Scientist: A tryptophan on a target strand stands out at this site, beside a phenylalanine and several charged loop residues. The target is a lipoprotein with a Yx(FWY)xxD motif: MLKISSTLKALLTAAALASSGLAFAAEPGMAQDGILTQHSGLTLYTFDKDSGGKSACNDQCAVNWPPLFAEATDKPSGKWTTIKRDDGKMQWAYDGKPVYGYKDDKKAGDKTGDGKGGAWHVVKP

The starting binder is an 86-residue miniprotein: GLERILRRVRRELRRAYPERRVRRMMRRIRRAAERALAIPPSNPKAINRKYGILGEEFERIKEEYGMTPEMADRMDDLMEGLIFLN

How do they meet?

Colleague: Structures and outcomes here are model predictions, and experiments might disagree. In the binder's third helix, Lys45 forms a salt bridge with target Asp86, while Ile47, Asn48 and Tyr51 lie against the surface. The fourth helix brings Asp77, Glu80 and Phe84, the last resting on the target's Trp120, Phe47 and Gly117.

Scientist: The starting design is our running best. Would you expect the binder replacements N48K and N86Y together to help it engage the target?

Colleague: No, they should hinder engagement. Binder Asn48 hydrogen-bonds to target Asp59, and the terminal Asn86 makes a backbone hydrogen bond with target Lys49. The variant has no reliable placement, and neither replacement can be singled out.

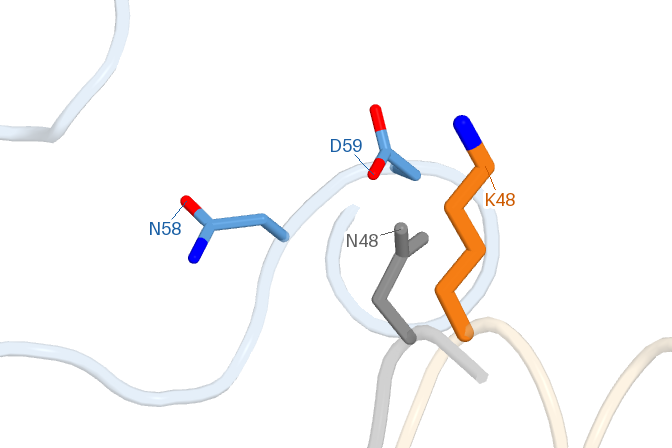
N48K near target Asn58 and Asp59, with the old side chain gray, the new one orange and target residues blue. Here and below, any dashes link polar atoms that lie close in one sampled model; only those that persist from model to model count as bonds in the text.

Scientist: Does I47L reduce affinity?

Colleague: Yes, predicted affinity decreases. Ile47 nestles against target Phe47 and Cys61, whereas with leucine the binding arrangement is uncertain. The two are equal in size but branch differently, so shape may matter here.

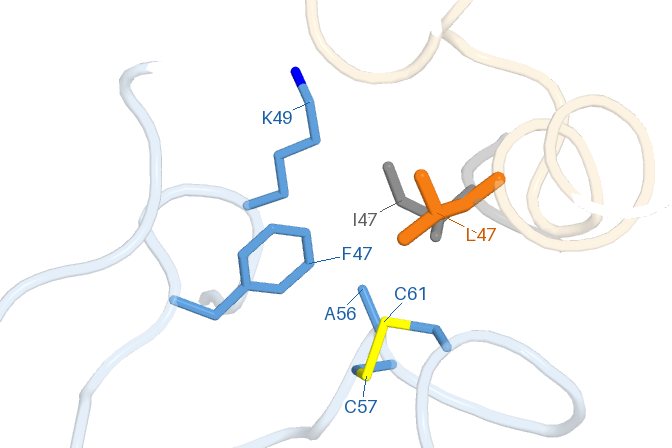
I47L with target Phe47, Lys49 and Cys61.

Scientist: Describe the binding consequence of Y51N.

Colleague: Decline, and the predicted drop is large. Tyr51 covers target Gln60 and Cys61. Small, polar asparagine probably cannot replace that broad surface, though the variant's position is unresolved.

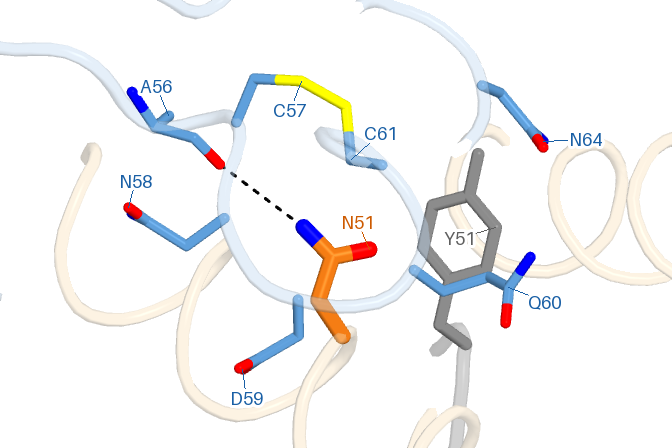
Y51N with target Gln60, Cys61 and their neighbors.

Scientist: Suppose D77Y were present. Would this be a poorer binder?

Colleague: Yes, a much poorer one in the model. Asp77 sits near the like charge of target Asp104, so removing its charge might seem attractive. Yet tyrosine yields no trustworthy complex, and that contact doesn't explain the loss.

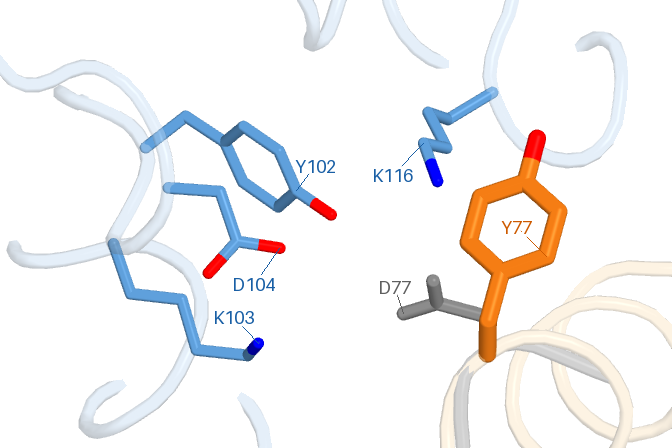
D77Y laid onto the earlier design's pose, near target Tyr102, Asp104 and Lys116.

Scientist: Should Y51F with E80I help engagement?

Colleague: No, the pair is expected to hinder it greatly. Tyr51 loses its hydroxyl, while Glu80, which touches and hydrogen-bonds to target Asn64, becomes nonpolar. Either could be responsible, and the new contacts are uncertain.

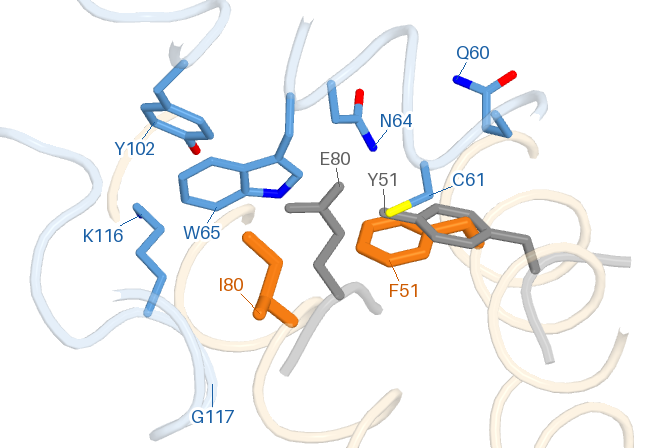
Y51F and E80I with target Gln60, Cys61, Asn64 and Trp65.

Scientist: Do Y51S and N86A together lower affinity?

Colleague: Yes, computed affinity falls steeply, with no dependable pose. Serine gives up the ring lying on target Gln60 and Cys61, while alanine could in principle keep the backbone bond to target Lys49. I suspect position 51, but this trial doesn't separate them.

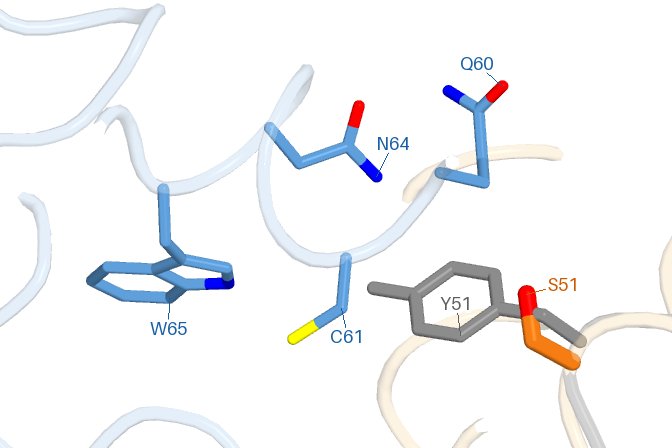
Y51S laid onto the earlier design's pose, near target Gln60 and Cys61.

Scientist: What is your word for I47W?

Colleague: Decline, a severe one by prediction. Tryptophan may be too bulky for the spot isoleucine fills against target Phe47 and Cys61, although the model cannot settle where this variant sits.

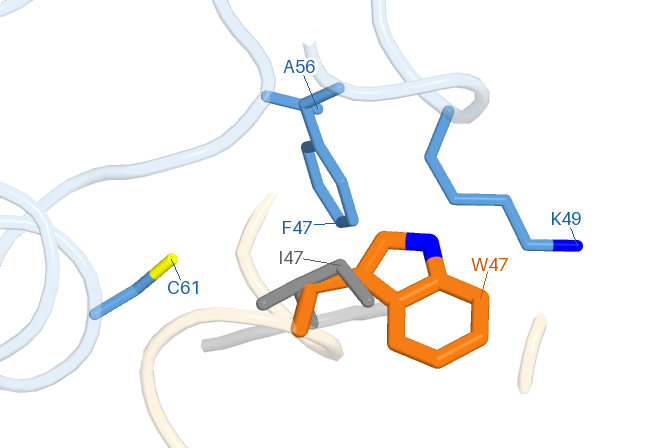
I47W with target Phe47, Lys49 and Cys61.

Scientist: With E80K, would binding be poorer?

Colleague: Yes, far poorer, as modelled, and the docking is doubtful. Glutamate can accept a hydrogen bond from target Asn64. Lysine reverses the charge and can only donate, which may not suit that partner.

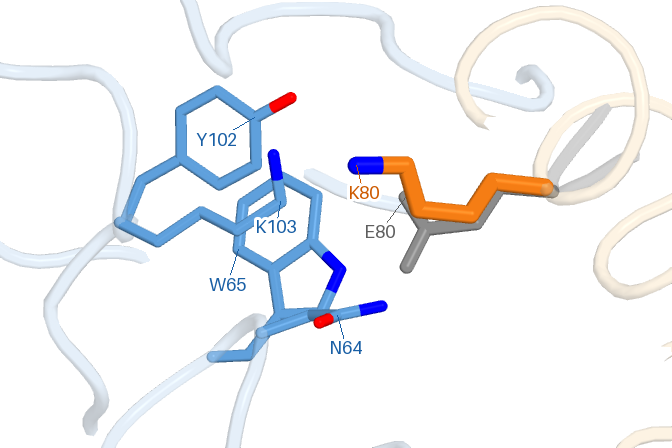
E80K laid onto the earlier design's pose, near target Asn64 and Trp65.

Scientist: Would you expect G52R with E70A to help?

Colleague: Yes, they should, and both carry forward into the running best. Neither position touches the target steadily, before or after, so direct contacts don't explain it. Replacing glycine may steady the third helix, and the added net positive charge may matter, but neither replacement is tested alone.

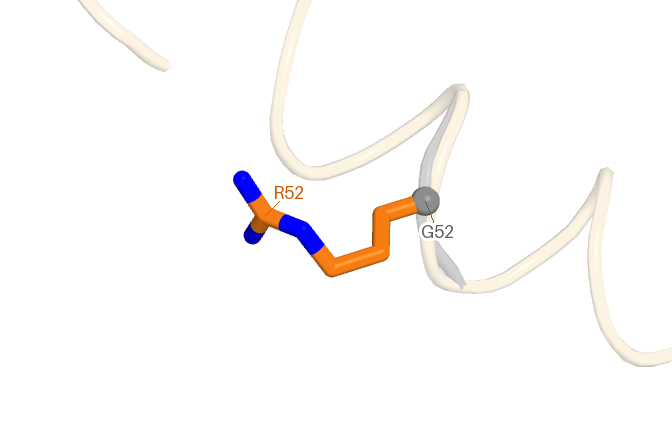
G52R, with no target residue close enough to be drawn.

Scientist: On that new running best, does I47M reduce affinity?

Colleague: Yes, predicted affinity drops sharply, and no convincing pose emerges. Flexible, unbranched methionine may fit target Phe47 and Cys61 less snugly than isoleucine does.

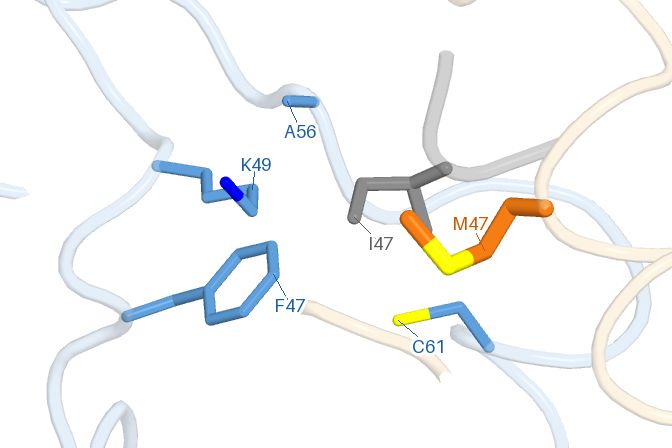
I47M with target Phe47, Ala56 and Cys61.

Scientist: How would you sum up D77E?

Colleague: A predicted decline. In the running best, Asp77 forms a salt bridge with target Lys116 while lying near target Asp104. Glutamate keeps the bridge and escapes the like charge, so the contacts don't account for the result. Perhaps the shorter side chain simply fits better.

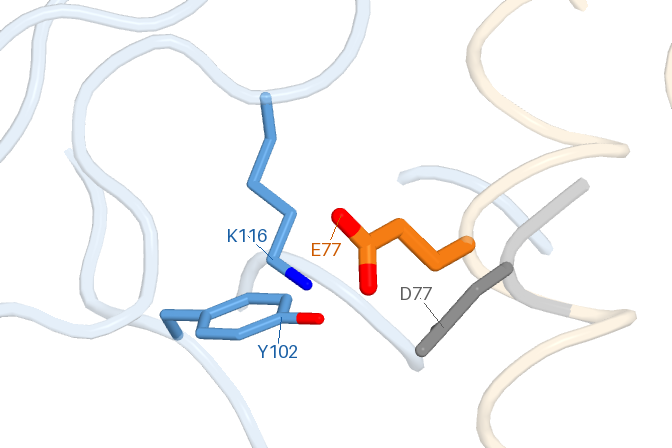
D77E with target Tyr102 and Lys116.

Scientist: Suppose we had E80T. Would the binder be poorer?

Colleague: Yes, much poorer in the prediction, and its placement is unclear. Threonine can form hydrogen bonds, but may be too short to reach target Asn64 as Glu80 does. Considering lysine too, this position seems to want both reach and an acceptor.

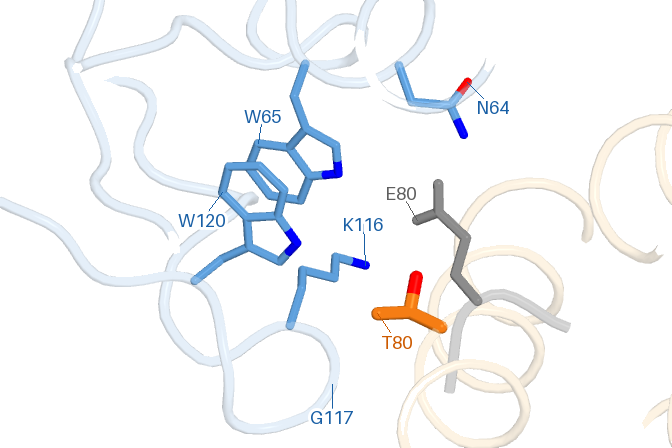
E80T with target Asn64, Trp65 and Trp120.

Scientist: Should Y51F combined with D77L aid engagement?

Colleague: No, it is expected to suffer badly. Leucine cannot make Asp77's salt bridge to target Lys116, and phenylalanine removes the hydroxyl from the ring against target Gln60 and Cys61. The pose is unreliable, and since Y51F never appears alone, the hydroxyl's value stays unknown.

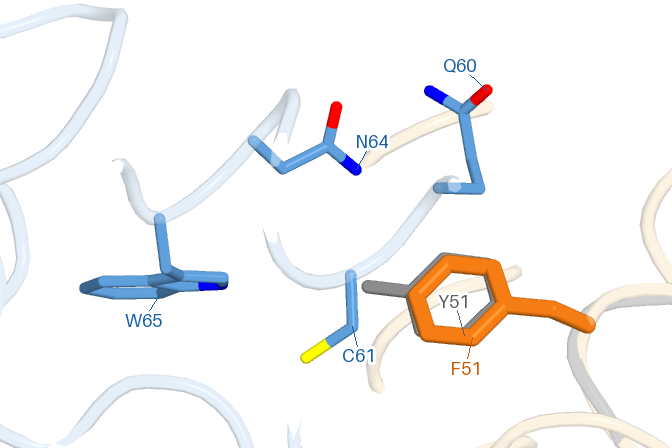
Y51F laid onto the earlier design's pose, near target Gln60, Cys61 and Asn64.

Scientist: Does G55W cost any affinity?

Colleague: No, predicted affinity rises greatly, and Trp55 joins the running best. Gly55 has no steady contact, whereas tryptophan, a helical turn beyond Tyr51, lies against target Gln60 and Asn64. Its broad ring probably covers surface that was going unused. Binder Ile47 also gains contact with target Lys49, and binder Asn48 trades its hydrogen bond to target Asp59 for one to the backbone of target Asn58.

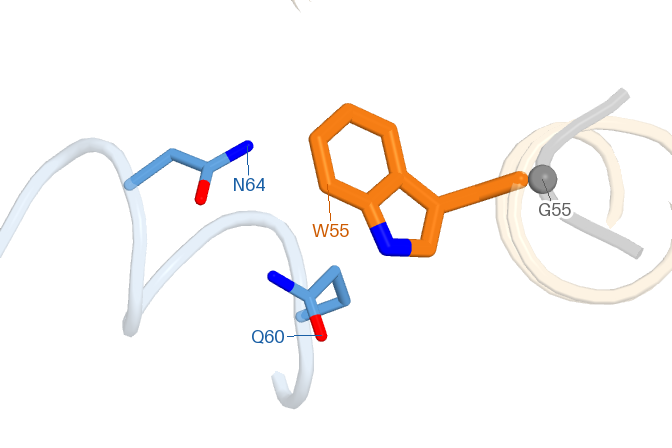
G55W with target Gln60 and Asn64.

Scientist: With Trp55 in place, what is the word for I47M?

Colleague: Decline, again large in the model. Methionine keeps isoleucine's contacts with target Phe47 and Lys49 but loses Cys61, while binder Asn48 regains its bond to target Asp59. That supports the inference that isoleucine's particular shape suits this spot.

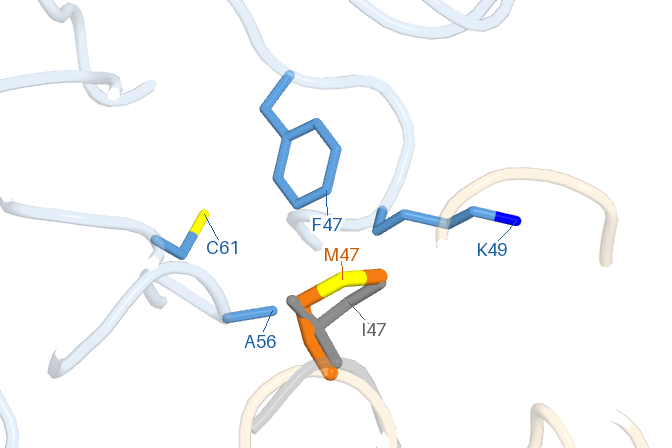
I47M in the Trp55 design, with target Phe47, Lys49 and Cys61.

Scientist: Suppose N48D were present. Would binding be poorer?

Colleague: No, it is predicted to be better, so Asp48 enters the running best. Like asparagine, it touches target Asn58 and hydrogen-bonds to its backbone, but it adds a bond to that residue's side chain. This apparently outweighs the nearby negative charges of target Asp59 and Asp86.

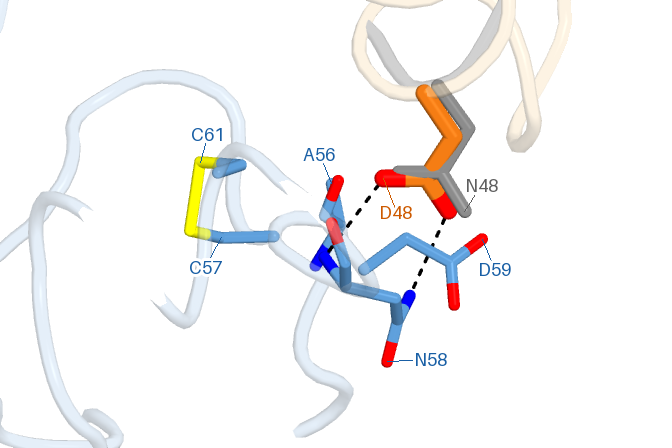
N48D with target Asn58 and Asp59.

Scientist: Would you expect N86Y by itself to help?

Colleague: No, it should hinder engagement. Tyrosine rests against target Lys49 and hydrogen-bonds to it, but Asn86's backbone bond is no longer seen. That bond may be worth more than the added contact.

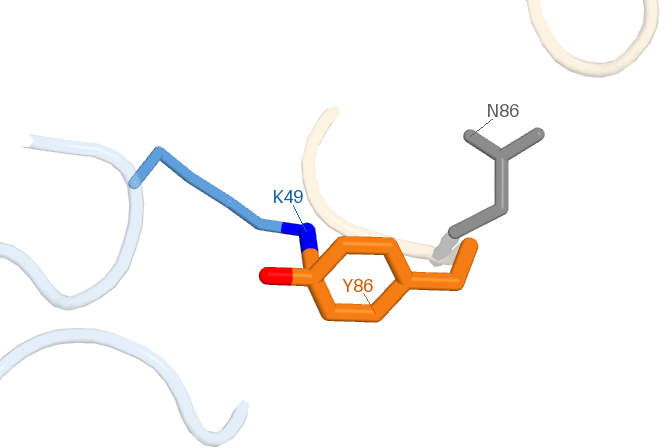
N86Y with target Lys49.

Scientist: Which design is best overall?

Colleague: The one carrying G52R, E70A, G55W and N48D: GLERILRRVRRELRRAYPERRVRRMMRRIRRAAERALAIPPSNPKAIDRKYRILWEEFERIKEEYGMTPAMADRMDDLMEGLIFLN

It is predicted to bind far better than the start, with a confidently modelled interface. Here binder Arg52 forms a salt bridge with target Asp59, and binder Glu80 hydrogen-bonds to both target Asn64 and Trp65.

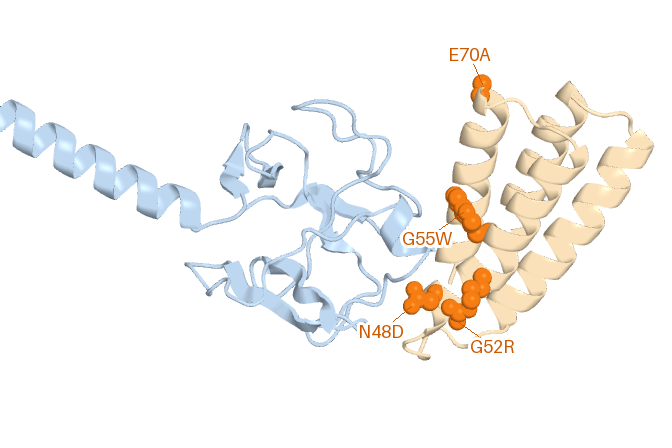
The final complex, with the target pale blue, the binder pale orange and side chains that differ from the start as orange spheres.

Scientist: So what does this target want from a binder?

Colleague: The predictions favor isoleucine at binder position 47, against target Phe47, Lys49 and Cys61, with tyrosine at 51 and tryptophan at 55 covering target Gln60, Cys61 and Asn64. Among polar contacts, they favor aspartate at 48 for target Asn58, aspartate at 77 for target Lys116, glutamate at 80 for target Asn64 and Trp65, and asparagine at 86 for target Lys49. Binder Lys45, Arg52 and Phe84 also contribute contacts, though no trial isolates their value.

They argue against reshaping position 47, shrinking 51, enlarging 77 or 86, and shortening 80 or reversing its charge. A nearby like charge is not reason enough to replace a residue. The largest predicted gain comes from adding a broad ring at an unused position beside the existing contacts.